The target is a DUF1659 domain-containing protein from Clostridium.

Target sequence: MAATLTDNKLVIRYKVGVNEAGRDIFKQQTLKNINPEVTDEKLVEISDLVAAVLDYSVAAVRKDQSFALSR

Starting nanobody, numbered sequentially along the chain: QVQLQESGGGLVQAGGSLRLSCAASGHKLSNYPAGWFRQAPGKEREFVGAITDDKLFTSYADSVKDRFTISRDNAKNTVYLEMNNLKPEDTAVYYCAALRRRRKLDTGGGQLAYWGQGTQVTVSS

Folding the sequences together gives this model.
């Protein structure tokens, strides 16, 4: 039984503002097709770059992976 | 004094190609991730794509995937965006950006990234 990585995504949740009722507004950016050799430190650096340029605050960063099982 | 300067924009017909360049002075791009962003009139600035310092990570917005390619030439301190099969909806001012410093030693306030003044890309139908 072998597991093959079929999906490797960086999911970044940003706080982008506050609505009229005072509640936080969030957006999500998904970066797909991440080379599995990329370190977590470098992925966080990418999230920091995106947040800085778009003037957002990073609320959460996670890595989502999917695998196919084969014989 | 750090400057990022985009170039290579212009007017192109739909289906055409352009190569944007982003040259830096006063900052060693080879040590940091870099990316491209764009803003069309009346719209929010959006992510186009990014590349890590070691080039192992490249990622693109869904709207440009398979048409745009980010590369970097660390010896020339330059990041590129190759745009193929351009569409009218790609019309925007394009900005390059680079992270200012590595996260683990960042003790200060201020700007985490540098970005340039942008270069206009116009794709006619």
């Amino acid at each position: 039984m072998a597991a093959t990585l079929t999906d490797n995504k960086l999911v970044i949740r940003y706080k982008v503002g506050v609505n009229e009722a005072g509640r936080d507004i969030f957006k999500q950016q998904t970066l797909k097709n991440i080379n599995p050799e990329v370190t977590d430190e470098k992925l966080v650096e990418i999230s920091d770059l995106v947040a800085a340029v778009l003037d957002y605050s990073v609320a959460a960063v996670r890595k989502d992976q999917s695998f196919a099982l084969s014989r | 004094q750090v400057q990022l300067q985009e170039s290579g924009g212009g007017l192109v017909q739909a289906g055409g190609s352009l190569r944007l360049s982003c040259a830096a002075s006063g900052h060693k791009l080879s040590n940091y991730p870099a990316g491209w962003f764009r803003q069309a009139p009346g719209k929010e600035r959006e992510f186009v794509g990014a590349i890590t310092d070691d080039k192992l990570f490249t990622s693109y917005a869904d709207s440009v995937k398979d048409r745009f390619t980010i590369s970097r030439d660390n010896a020339k301190n330059t990041v590129y965006l190759e745009m193929n099969n351009l569409k009218p909806e790609d019309t925007a001012v394009y900005y390059c950006a680079a992270l200012r410093r590595r996260r683990k030693l960042d003790t200060g306030g201020g700007q985490l990234a540098y970005w340039g003044q942008g270069t206009q890309v116009t794709v006619s139908s």

All structures and binding effects described here were computed, and none were measured.

The first variant carried A113V in the nanobody's CDR3, and computed binding stayed about level. Alanine had only grazed L49, A52 and V53 on the target's helix, whereas valine packed against L49 and A52. The binder's L99 meanwhile lost contact with target D48 and L49, which may have cancelled any gain. The starting design remained the template, the best design so far and the base for the next swap.

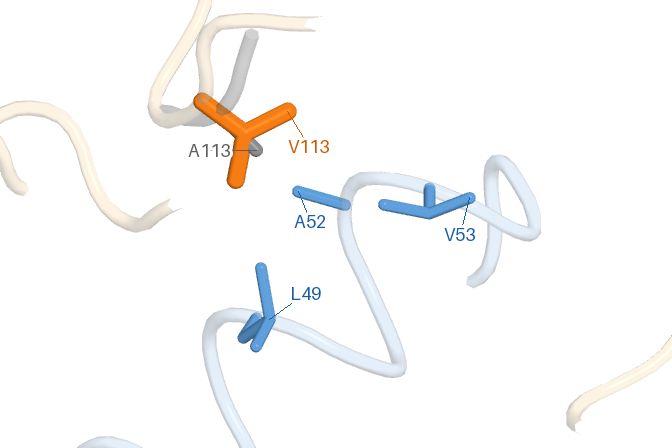
A113V beside target L49, A52 and V53, with the old side chain in gray, the new one in orange and the target's residues in blue. Only one of the repeated predictions is pictured each time, with dashes for its possible hydrogen bonds; the text follows the consensus of the predictions, so the two can differ.

S59E/A97F, in CDR2 and CDR3, was expected to hurt and was dropped. S59 had rested against target L31, and A97 had lightly touched L49 and V53. The variant could not be placed on the target with confidence, so its contacts are unknown. A charge or a bulky ring may have fitted poorly against these nonpolar residues.

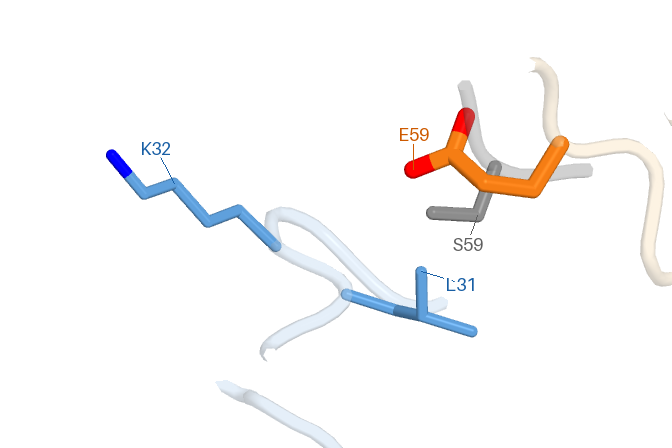
S59E with target L31 and K32.

With I51N/L112V, computed binding went up, and this variant became the template. Position 51 in CDR2 only brushed target I46 with either side chain, and shortening residue 112 in CDR3 removed a faint contact with A52. Elsewhere, the binder's N31 gained a backbone hydrogen bond to target K42, and framework E44 a hydrogen bond to target Y56, while some packing was lost. The swapped residues' own contacts did not explain the gain.

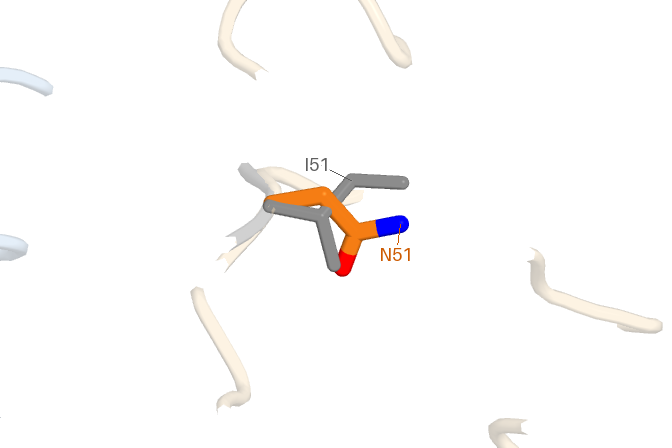
I51N, with no target residue close enough to be drawn.

The predicted effect of A97D was negative, so the template kept its alanine. Aspartate pressed against target L49 and V53, where alanine had barely reached, and burying a carboxylate against hydrocarbon probably carried a cost. Framework E44 also lost its salt bridge to target K27 and its hydrogen bond to Y56.

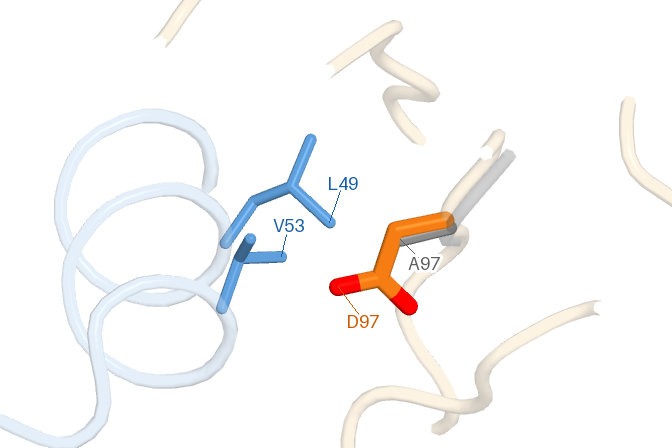
A97D with target L49 and V53.

P33H/L99R/R102Y raised computed binding and gave the next template. In CDR1, histidine kept proline's packing on target E45 and I46, reached K42 and hydrogen-bonded to E45. In CDR3, R99 packed on L49 as leucine had, and added a salt bridge to D48. Y102 lay against E41 and E45 and made a backbone hydrogen bond to E45, where arginine had held no stable contact in the previous template. The new side chains plausibly suited the helix's acidic stretch, though the gain could not be assigned to any one of them.

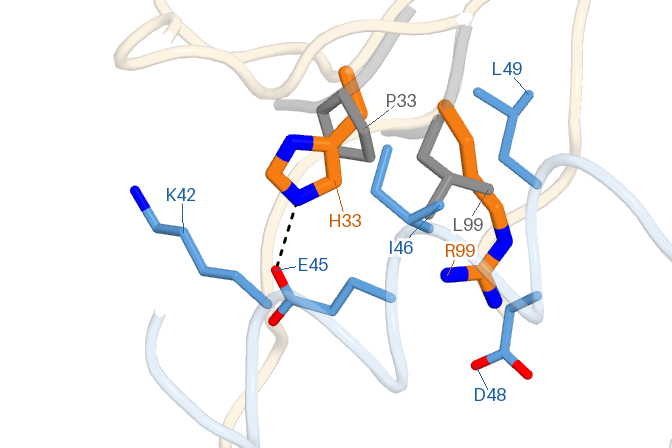
P33H and L99R with target K42, E45, I46, D48 and L49.

On this template, A113V again left computed binding essentially unchanged. Valine once more turned alanine's glancing contacts into packing on target L49 and A52. A little extra hydrophobic contact here seemed to be merely tolerated, and the swap was not kept.

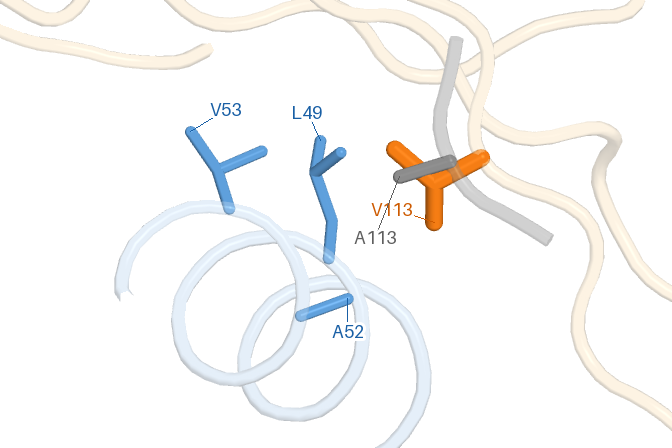
A113V with target L49, A52 and V53.

D53E, in CDR2, was expected to make no real difference, and the template stayed as it was. Glutamate formed the same salt bridge with target K42 as aspartate, suggesting that the lysine could accommodate either length of acid. The binder's R101 also came near K42, a pairing of like charges.

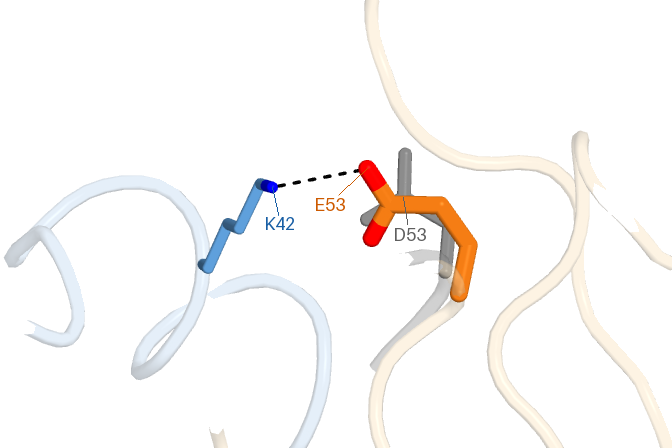
D53E with target K42.

Computed binding went down with F57M/S59Y, both in CDR2, and the pair was discarded. F57 had nestled among target L10, L31, I34, V38, L43 and I46, while methionine held only I34, V38 and I46. Tyrosine at 59 packed on L31 but gave up serine's hydrogen bond to the K32 backbone. A flexible chain probably filled this hydrophobic pocket less well than a broad ring, although either swap could have been responsible.

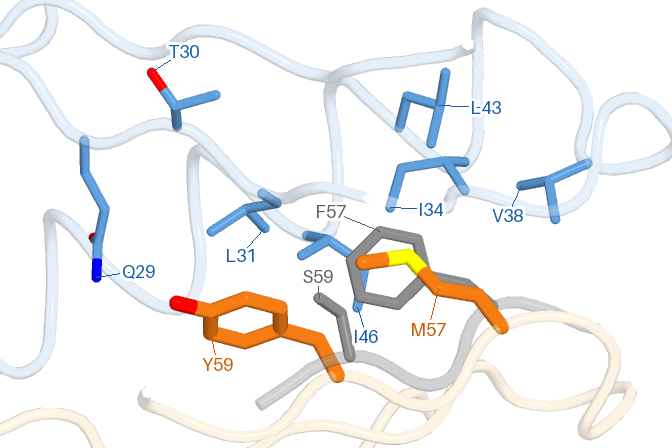
F57M and S59Y with target residues including L31, I34, V38, L43 and I46.

N51I, which restored the original isoleucine, was expected to help and was carried forward. Both residues barely reached target I46, but the binder's neighboring A50 regained its packing there. Position 51 usually faces a nanobody's core, so isoleucine may have supported CDR2 from behind. This also hinted that the earlier gain from I51N/L112V owed more to V112, which stayed in the template.

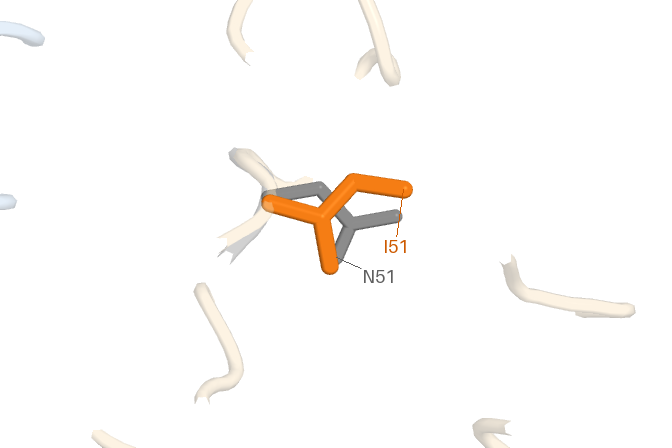
N51I, with no target residue near enough to be shown.

D53Y had a strongly negative predicted effect and was set aside. Tyrosine packed against target K42 but could not replace aspartate's salt bridge. The binder's H33 also lost contact with K42, and F57 with target L10. Given that glutamate had been tolerated, negative charge appeared to be what mattered at position 53.

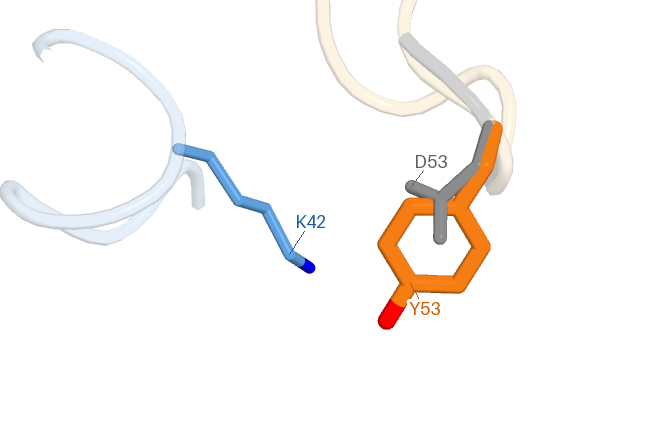
D53Y with target K42.

Computed binding fell sharply with H33A/R99G/Y102R, leaving the template unchanged. Alanine lost histidine's packing and its hydrogen bond to target E45, and glycine lost arginine's salt bridge to D48. R102 found no lasting partner, whereas tyrosine had hydrogen-bonded to E45 and D48. The binder's R101 picked up a salt bridge to D48, but this apparently could not make up for the weakened hold on the helix.

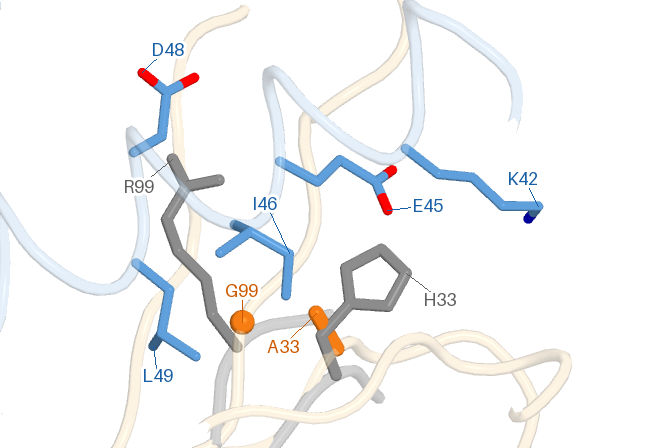
H33A and R99G with target K42, E45, I46, D48 and L49.

D53F/D54N/S59T, all in CDR2, was expected to hurt badly and was not adopted. In the template, D53 and D54 had both formed salt bridges with target K42, and S59 had contacted L31 and the K32 backbone. No reliable binding arrangement emerged for the variant. Removing both negative charges was a plausible cause, in line with D53Y, though threonine may have contributed.

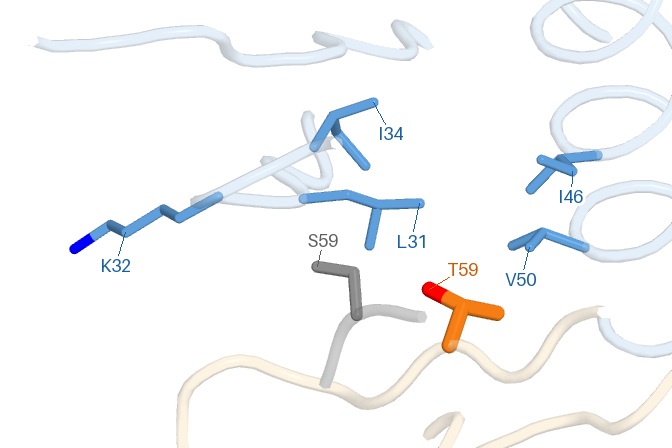
S59T with target L31, K32, I34, I46 and V50.

S59G made computed binding go up, and the template took the glycine. The swap gave up serine's packing on target L31 and its hydrogen bond to the K32 backbone, leaving only slight contact with L31 and I34. However, the binder's L56 gained a backbone hydrogen bond to target N35, and framework K65 packed on N33. Removing the side chain may have let CDR2 settle closer to this target loop.

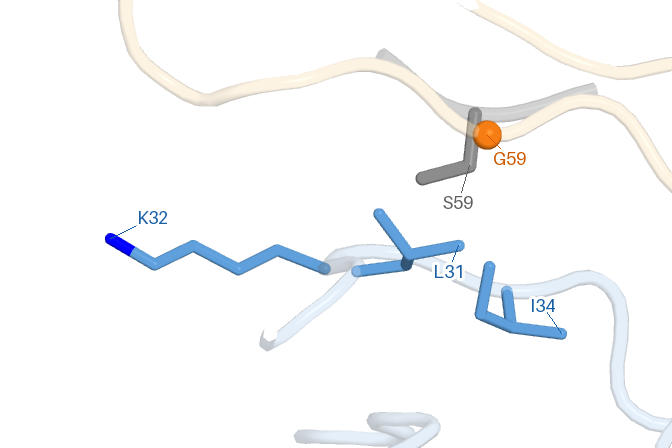
S59G with target L31, K32 and I34.

For H33A/L56G/G59S, the predicted effect was large and negative, and none of the swaps was kept. A33 only skimmed the target's helix and lacked histidine's hydrogen bond to E45. G56 lost the backbone bond to N35, while S59 returned to L31. The binder's F57 also slipped away from target L10 and L43. The loss probably reflected a looser fit in both CDR1 and CDR2.

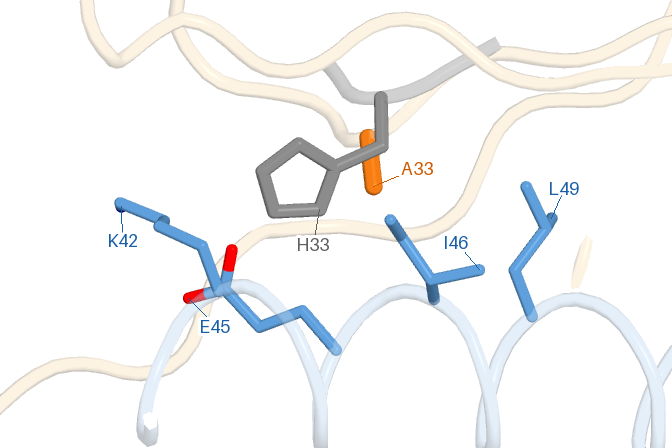
H33A with target K42, E45, I46 and L49.

G59R/R99G/Y102I sent computed binding far down and did not replace the template. Where glycine had hardly touched the target, R59 hydrogen-bonded to Y14 and Q29 and packed on L31 and V50. In CDR3, G99 lost arginine's packing on D48 and L49. I102 covered those residues instead, but lacked tyrosine's hydrogen bonds to E45 and D48. The new contacts at 59 may have been outweighed by these losses, or the long side chain may itself have crowded the interface.

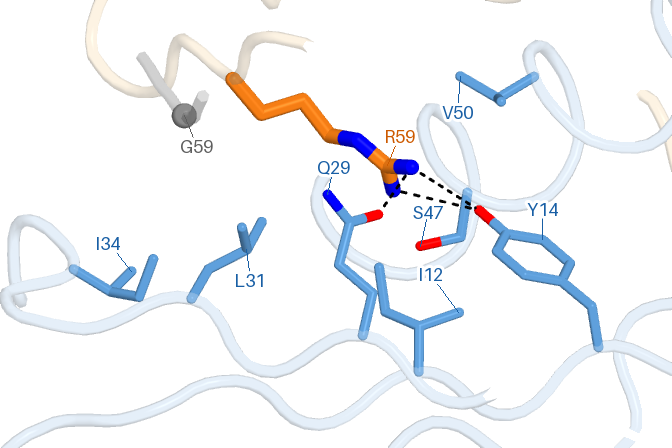
G59R with target residues including Y14, Q29, L31 and V50.

H33N/I51W was expected to hurt considerably and was also left behind. Asparagine kept a hydrogen bond to target E45 and contact with I46, but lost histidine's packing on K42 and E45. W51 lacked even isoleucine's faint contact with I46, and the binder's L56 lost its backbone bond to target N35. The bulky tryptophan may have distorted CDR2, although its effect could not be separated from the loss of the histidine ring.

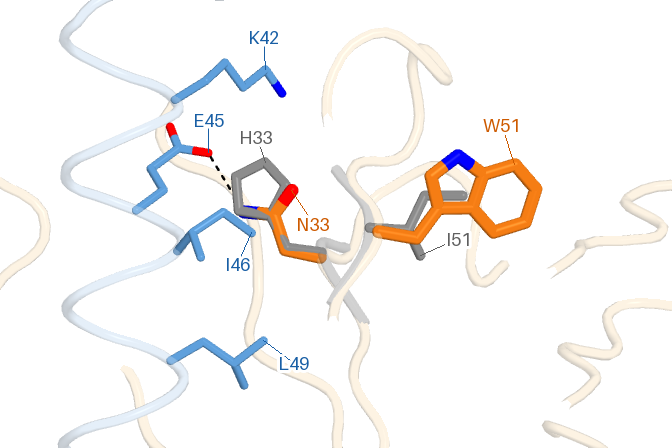
H33N and I51W with target K42, E45, I46 and L49.

The best design overall was the template reached with S59G, which differed from the start by P33H/S59G/L99R/R102Y/L112V. Its computed binding was far better than the starting nanobody's, and its interface was predicted with confidence.

Final sequence: QVQLQESGGGLVQAGGSLRLSCAASGHKLSNYHAGWFRQAPGKEREFVGAITDDKLFTGYADSVKDRFTISRDNAKNTVYLEMNNLKPEDTAVYYCAARRRYRKLDTGGGQVAYWGQGTQVTVSS

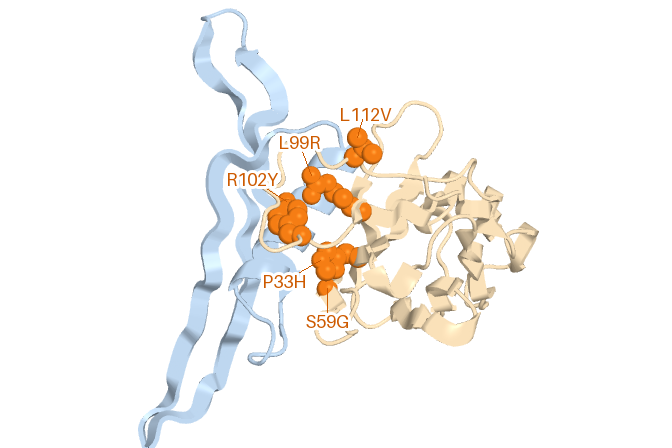
The whole final complex, with the target in pale blue, the binder in pale orange and the side chains that differ from the start as orange spheres.

For this target, the predictions favor a binder that matches both the charged and the hydrophobic parts of the helix from E41 to L54. Target K42 is best met by acids at binder positions 53 and 54, with aspartate or glutamate serving at 53. Around target E45 and D48, the favored combination is H33, R99 and Y102, which supply packing and hydrogen-bond donors, though they were never varied singly.

The modelled hydrophobic contact rests on F57, in the pocket around target L31, I34, L43 and I46, and on framework F37, F47 and W115, which together cover V50, V53 and L54 and were never swapped. The predictions also favor glycine at 59, isoleucine at 51 and alanine at 97, while valine at 113 adds nothing. They argue against removing the negative charge facing K42, placing an acid against L49 and V53, or shrinking the side chains that hold the helix's acidic stretch.